Editing a nanobody against the L-amino acid N-acyltransferase YncA

The target, YncA from Halobacteria, had the sequence: MIRNAREDDFPGIRTTVQESWIATYSDYLGTDTVRTHVTSNEFYHSEELKERLADSEGVVLVVDDDAAGIIGYLYLTWDTTASSYLDANEADLRHIYLHPDYYGEGIGTRLLERGLKTLPESIDRVKVLFHPKNDGARAFYAAKNFESSGLLDLDPSKVGMPSSNVDPPEMYVRDLRENPP

The starting nanobody had the sequence: QVQLQESGGGLVQAGGSLRLSCAASGGRVRFQVMAWFRQAPGKAREFAAGIYRYNGSTDYEDSVKGRFTISRDNAKNTMYLQMNSLKPEDTAVYYCAADRDSEGIFGIFAFFFDYWGKGTQVTVSS

In silico complex, binder last:
Amino acid sequence: MIRNAREDDFPGIRTTVQESWIATYSDYLGTDTVRTHVTSNEFYHSEELKERLADSEGVVLVVDDDAAGIIGYLYLTWDTTASSYLDANEADLRHIYLHPDYYGEGIGTRLLERGLKTLPESIDRVKVLFHPKNDGARAFYAAKNFESSGLLDLDPSKVGMPSSNVDPPEMYVRDLRENPP
Amino acid sequence: QVQLQESGGGLVQAGGSLRLSCAASGGRVRFQVMAWFRQAPGKAREFAAGIYRYNGSTDYEDSVKGRFTISRDNAKNTMYLQMNSLKPEDTAVYYCAADRDSEGIFGIFAFFFDYWGKGTQVTVSS
């Protein structure tokens, strides 16, 4: 069941995101590195969920399975102060995660479309960033009518990010006028 | 609009100290991660130091460990970098960066720093 998140969903959300990261990133970042990262106390602190729930220009959804508990999590925001790349009339798909045991069942599609239906009518574009080596995310967004907007402009001398230590994120965009939910 | 502003740069003799500040203004955004990056002339910008909001965990690039100390005042949305035992090799423009999520962690997952300052020059003379 897809529903609005609550504060007491935090443990299930954190576990879902941890398992998704391990399944997604271990192959190119290393299993021990990813496990150390996602189990640290800094990864997904409960106060972060409280802040997201308090975002009056945002929505947090979960997929709540009767048997397994929380197996999906989504955060959308249209607060233009929240992202350096977000213009008026645009929303940022900050997070979308499924527990890996539930991949391939159309749950991610239903979660995304339910989130998009919550957006104010004034929002006509949705932006998402993801790691360029995340082929699964690329395929998912392309199948959901997002289109490539290229790599985020990350010339280290101009945008201030370290090129030697960071792959630049890839941006996809869905035009909601052409492709409504 | 959220802005980051660095201050405290300048000219200092080798062995000396400087303290940099990075102040955030322009709203209620709470940064989960704040960091200093630096860029020497003709070089790529590199991570120097970072700090987490809730437990104050820190990380440092090896070349600055033991000499630089990062700290933050969450109430003021302000980050500091105390730089001691400065060397000519520390000469760079120092940039502050901030991320509202805890996913973009230092060096490995740093690709999502949402906000950047314009930088402050640090020059260490021999």
């Amino acid at each position: 069941m897809i529903r609005n998140a609550r504060e007491d969903d935090f443990p299930g959300i954190r576990t879902t995101v941890q398992e998704s990261w391990i399944a997604t990133y271990s192959d190119y970042l290393g299993t021990d590195t990813v496990r150390t990262h996602v189990t640290s106390n800094e990864f997904y602190h409960s106060e972060e969920l409280k802040e997201r729930l308090a975002d009056s220009e945002g929505v947090v959804l979960v997929v709540d399975d009767d048997a397994a508990g929380i197996i999906g999590y989504l955060y959308l925001t249209w607060d233009t102060t929240a992202s350096s790349y977000l213009d008026a009339n645009e929303a940022d798909l900050r997070h979308i995660y499924l527990h890996p045991d539930y991949y391939g069942e159309g749950i991610g599609t239903r979660l995304l479309e339910r989130g998009l239906k919550t957006l104010p009518e004034s929002i006509d574009r949705v932006k998402v960033l993801f790691h360029p080596k995340n082929d699964g995310a690329r395929a998912f967004y392309a199948a959901k009518n997002f289109e490539s907007s290229g790599l985020l402009d990350l010339d280290p001398s101009k945008v201030g990010m370290p090129s030697s230590n960071v792959d630049p994120p890839e941006m996809y965009v869905r035009d909601l006028r052409e492709n409504p939910p | 609009q959220v802005q980051l502003q660095e201050s405290g740069g300048g000219l200092v003799q080798a062995g000396g100290s400087l303290r940099l500040s990075c102040a955030a203004s322009g709203g209620r955004v709470r940064f989960q991660v704040m960091a200093w990056f630096r860029q020497a002339p003709g070089k790529a910008r590199e991570f120097a130091a970072g700090i987490y909001r809730y437990n104050g965990s820190t990380d440092y690039e090896d070349s600055v460990k033991g000499r630089f100390t990062i700290s933050r005042d969450n109430a003021k949305n302000t980050m500091y970098l105390q730089m001691n035992s400065l060397k000519p090799e520390d000469t760079a423009v120092y940039y502050c960066a901030a991320d509202r999520d805890s996913e973009g962690i230092f060096g490995i997952f740093a690709f999502f720093f949402d906000y950047w300052g314009k930088g402050t020059q640090v020059t260490v003379s021999s």

Residues are numbered sequentially along each chain, not by an antibody scheme. At the start, the binder's CDR1 and CDR2 lay against an acidic stretch of the target that included E42, E48 and E51. CDR3 reached the target's aromatic W21, Y44 and Y97, its basic R94, and the region around T81 to S84. Nothing was measured experimentally: all structures and effects on binding were computed.

The first design, N55T/E103L, likely engaged the target more strongly than the start. In CDR3, E103 had packed on the target's W21 and Y44 and hydrogen-bonded to Y44 and Y97. Leucine gave up those bonds but also reached target V17, F43 and H95, suggesting that this largely aromatic pocket suited a hydrocarbon better than a charge. In CDR2, T55 settled more closely on target N41 and E42. The edits were not tested separately, and both were carried forward as the best design so far.

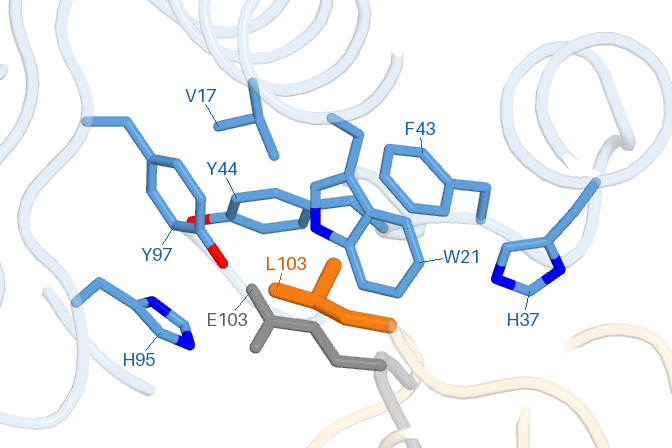
E103L, with the old side chain in gray, the new one in orange, and target residues including W21, Y44 and Y97 in blue. Only one of the repeated predictions is pictured each time, with dashes for its possible hydrogen bonds; the text goes by what most predictions agree on, which may be fewer bonds.

For V29L/R100A/G104S, the predicted interface was about as good as that of the best design so far. The pose shifted, and the binder lost V29's packing on target T81, most of R100's on A82, and G104's backbone hydrogen bond to H37. New contacts with target E42, Y25 and H131 may have compensated. The edits were not kept.

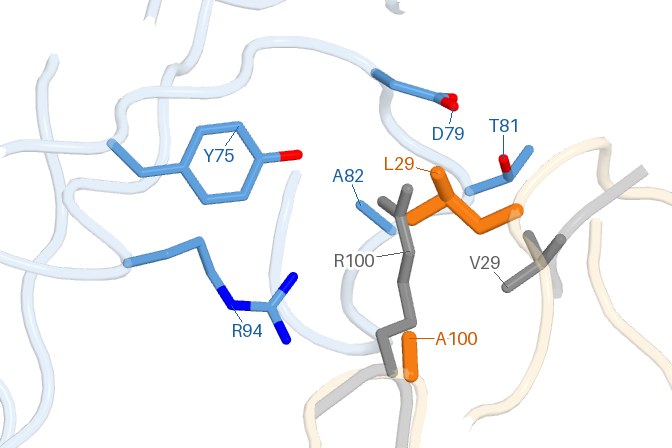
R100A and V29L, with target T81, A82 and R94.

Against the best design so far, D101A/I105F/D114T lost heavily on predicted affinity. Both CDR3 aspartates had formed salt bridges with the target's R94, and D101 had also hydrogen-bonded to H95. These interactions disappeared, and F105 did not hold I105's contact with target H37. Removing two acidic partners of one arginine was a plausible cause, though the edits could not be separated.

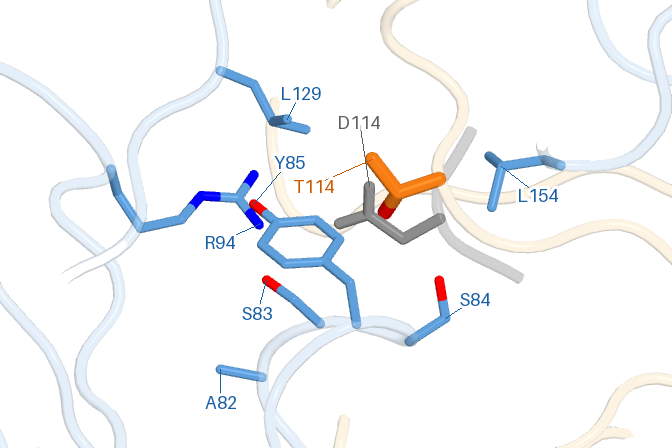
D114T, with target S84, Y85 and R94.

It seemed from the prediction that T55H/D101K left affinity lower. K101 found a salt bridge with the target's D92, but placed a positive charge beside R94, where aspartate had supplied a negative one. The pose moved, and the binder's S102 lost its hydrogen bonds to the target backbone. H55 added a bond to the backbone of target N41, evidently too little to offset these changes.

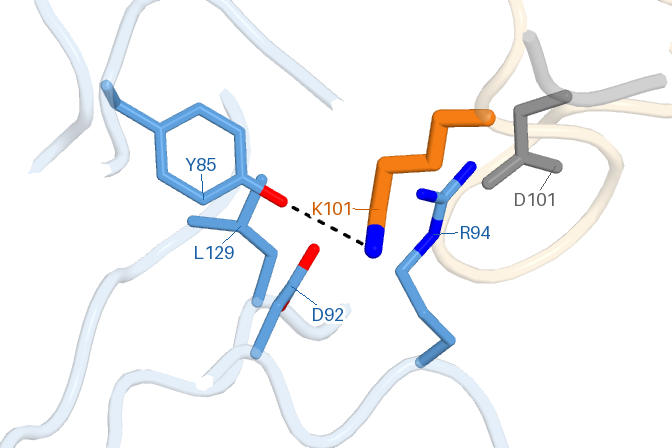
D101K, with target Y85, D92 and R94 and the old binder laid onto the new pose.

The sequence containing Y52A/S102R/F109L was predicted to bind much more loosely. In CDR3, S102 had hydrogen-bonded to the target's E48 and to the backbone of E42 and Y44. Arginine, probably too long for that niche, bonded instead to target S84 in an altered pose. The binder's A52 only grazed target E42, and L109 kept W21 and L29 but lost Y25, Y28 and H131.

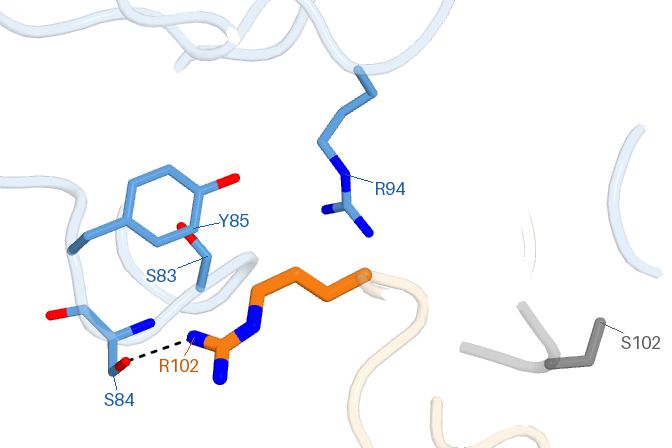
S102R, with target S84, Y85 and R94 and the old binder laid onto the new pose.

The R30F/D99S design's engagement with the target likely remained steady. It gave up the salt bridges from CDR1's R30 to target E51 and from CDR3's D99 to target R94, while the binder's A110 gained packing on V166. Neither bridge appeared essential, perhaps because both target residues had other partners. The edits were set aside.

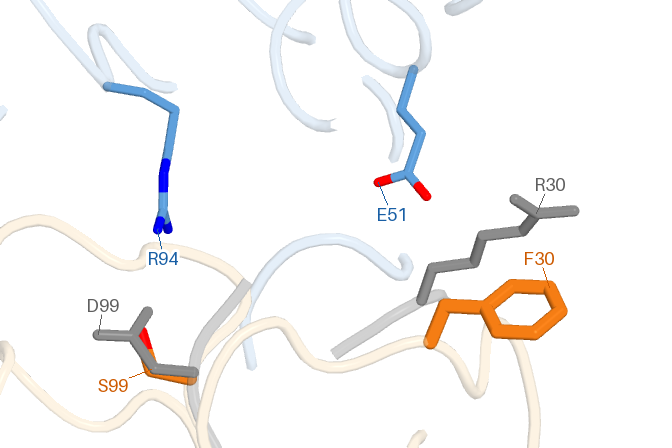
R30F and D99S, with target E51 and R94.

The modelled interface of Y54R/S57A/D114T was also roughly equal to that of the best design so far. In CDR2, R54 exchanged tyrosine's contacts with target E47 and E51 for a backbone hydrogen bond to N41. A57 could not bond to target E42, but the binder's T55 now did. T114 again lacked the bridge to target R94, which suggested that the earlier loss with D101A/I105F/D114T owed more to the other edits.

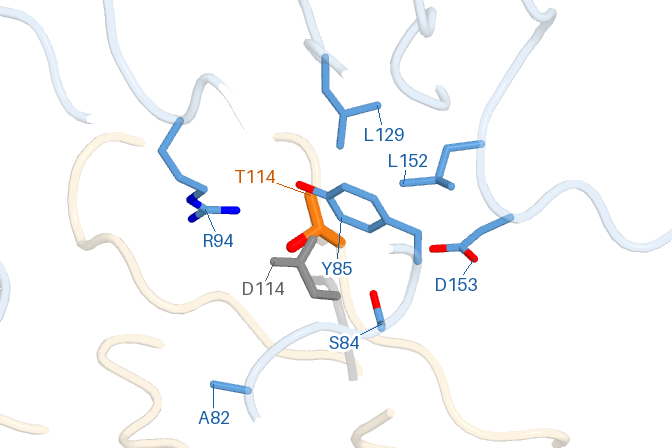
D114T, with target S84, R94 and L129.

Y54I/F111W tied with the best design so far on predicted affinity. I54 still packed on the target's H45 and E47 but, lacking a hydroxyl, lost the hydrogen bond to E51. In CDR3, F111 had no consistent contact, whereas the larger tryptophan reached target V166. The exchange brought no net gain and was not retained.

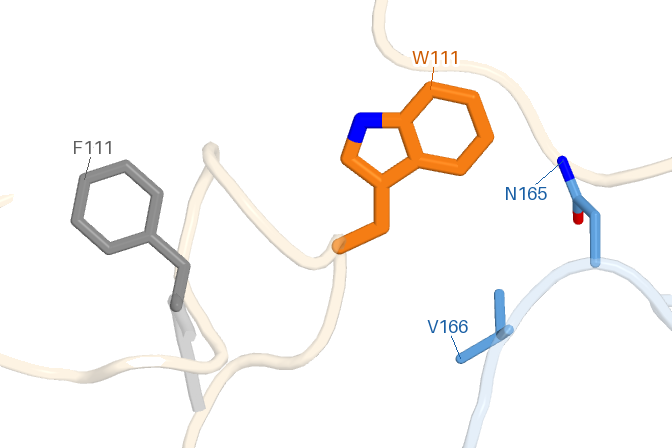
F111W, with target N165 and V166 and the old binder laid onto the new pose.

Y54F/S102R/Y115S appeared to leave the computed affinity far lower. F54 preserved tyrosine's packing, though not its hydrogen bond. R102 kept only the bond to the target's E42 backbone out of serine's network. At the end of CDR3, S115 lost Y115's bonds to the backbone of target T81, A82 and S83. Since position 54 had tolerated larger changes, the two CDR3 edits were the likelier causes.

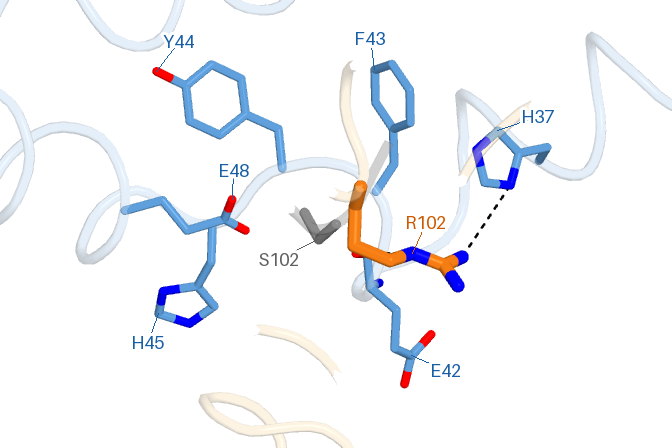
S102R, with target E42, Y44 and E48.

The sequence containing Q32L/Y52S/G104A was expected to bind far less tightly. In CDR1, leucine could not reproduce Q32's hydrogen bond to the target's E51, and A104 lost glycine's backbone bond to H37. The binder's S52 did bond to target E42, but the pose shifted and its R30 and S102 lost polar contacts. Serine at 104 had been tolerated earlier, so the loss of glycine alone was an unlikely explanation.

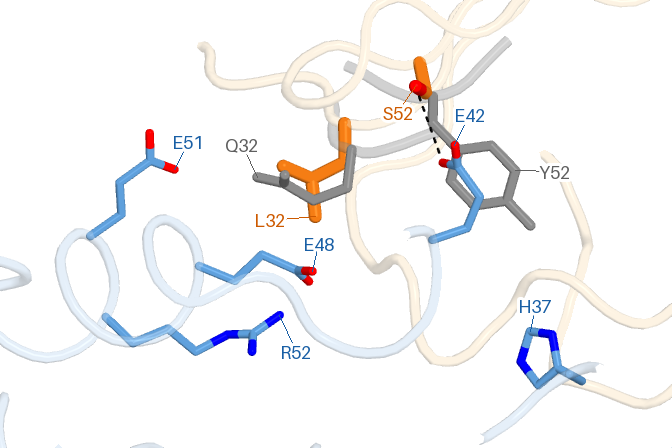
Q32L and Y52S, with target E42, E48 and E51.

With Y52E/S102M/L103Q, engagement with the target likely faded sharply. M102 made none of serine's hydrogen bonds, and polar Q103 abandoned the aromatic pocket to bond with target E48. The binder's E52 still packed on target E42, but set one acid against another. The pose changed, plausibly because neighbouring CDR3 anchors were removed together.

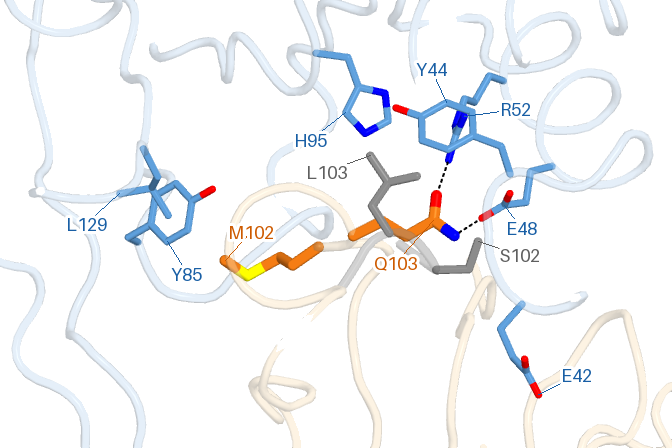
L103Q and S102M, with target E42, Y44, E48 and H95.

For Y54I/F112M, the predicted interface was about level with the best design so far. I54 again held the target's H45 and E47 without E51. M112 lost phenylalanine's packing on target P169, while the binder's A110 picked up V166. Both aromatic rings seemed dispensable here, but the edits offered no advantage and were dropped.

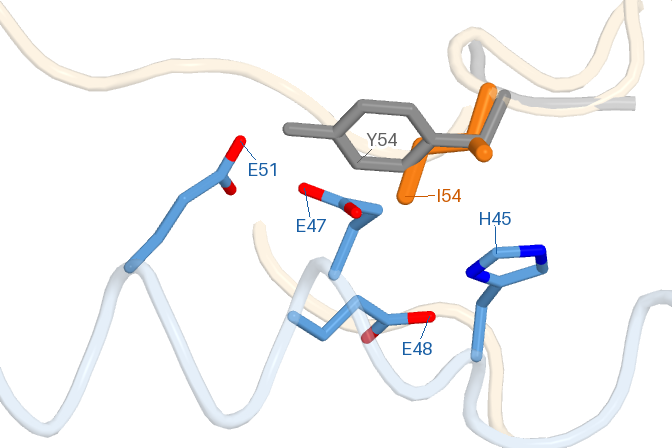
Y54I, with target H45, E47 and E51.

S57P/L103A/I105V lost to the best design so far on predicted affinity. Of the target pocket that leucine had occupied, A103 touched only Y44, consistent with a side chain too small to fill it. P57 lost serine's hydrogen bond to target E42, and V105 lay on Y25 instead of H37 as the pose shifted.

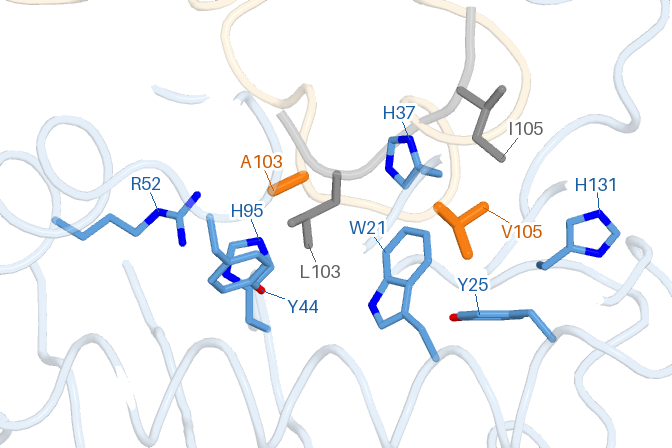
L103A and I105V, with target W21, Y25, H37 and Y44.

In the model, F111W/F112M seemed to leave affinity where it was. W111 packed along the target's D167, P168 and P169, while M112 let go of P169. One CDR3 position may simply have taken over from its neighbour. The best design so far was unchanged.

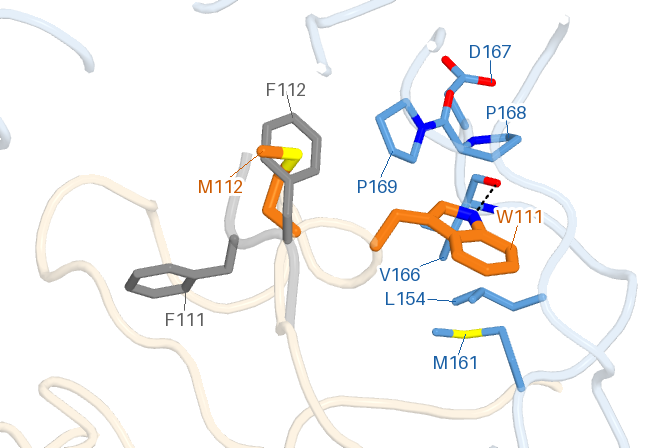
F111W and F112M, with target D167, P168 and P169 and the old binder laid onto the new pose.

The sequence containing Y52S/R100V/L103F was predicted to bind more loosely. F103 reached the same target residues as leucine, so the pocket contacts did not explain the decline. The binder's S52 and V100 made only glancing contact, G104 lost its bond to target H37, and F109 traded Y25 and H131 for H37. Either the smaller side chains or the ring's disturbance of CDR3 could have been responsible.

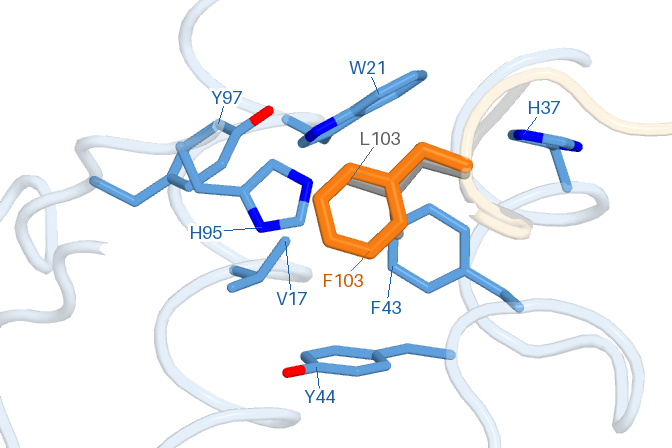
L103F, with target V17, W21, F43, Y44 and Y97.

The F31L/I105G/F111W design likely engaged the target far more strongly, and all three edits were kept. W111 packed on target H131 and P169, G105 gave up most of isoleucine's contact with H37, and CDR1 position 31 had no lasting contact before or after. The binder's framework gained contacts, V2 with target T81 and both R45 and Y95 with S157. F111W had appeared in two ties, so it probably did not act alone. Glycine may have let CDR3 settle differently, but no variant isolated this.

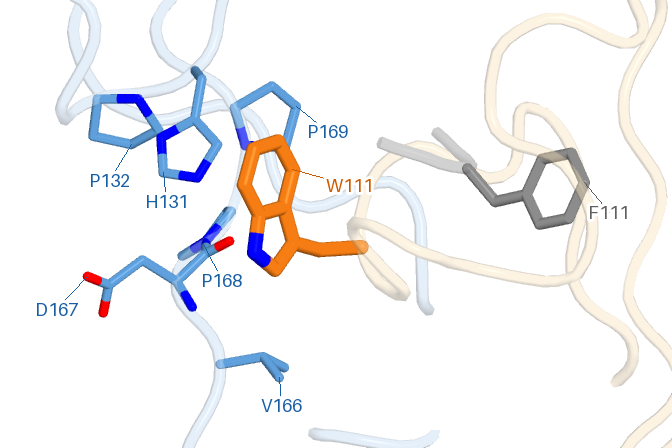
F111W, with target H131, V166 and P169.

The best design overall, predicted to bind far better than the start, carried F31L/N55T/E103L/I105G/F111W: QVQLQESGGGLVQAGGSLRLSCAASGGRVRLQVMAWFRQAPGKAREFAAGIYRYTGSTDYEDSVKGRFTISRDNAKNTMYLQMNSLKPEDTAVYYCAADRDSLGGFGIFAWFFDYWGKGTQVTVSS

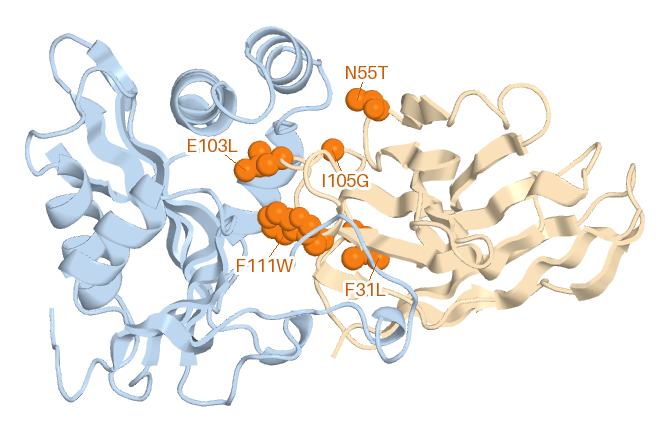
The final complex, with the target in pale blue, the binder in pale orange and the side chains that differ from the start as orange spheres.

Taken together, the predictions favored an interface centred on binder positions 101 to 103: an aspartate facing target R94 and H95, a small serine bonding to E48 and the nearby backbone, and a leucine filling the pocket of V17, W21, F43, Y44 and Y97. Around this core, the best model placed the binder's F109 on target W21 and Y25, W111 and F112 on H131 and P169, Y115 on A82, and Q32 within bonding reach of E51, with glycine at 105. Binder positions 30, 54, 99 and 114 tolerated change. The predictions argued against removing the acid at 101, lengthening 102, placing a polar or very small residue at 103, or replacing the binder's Y52, although every such edit was tested in combination with others.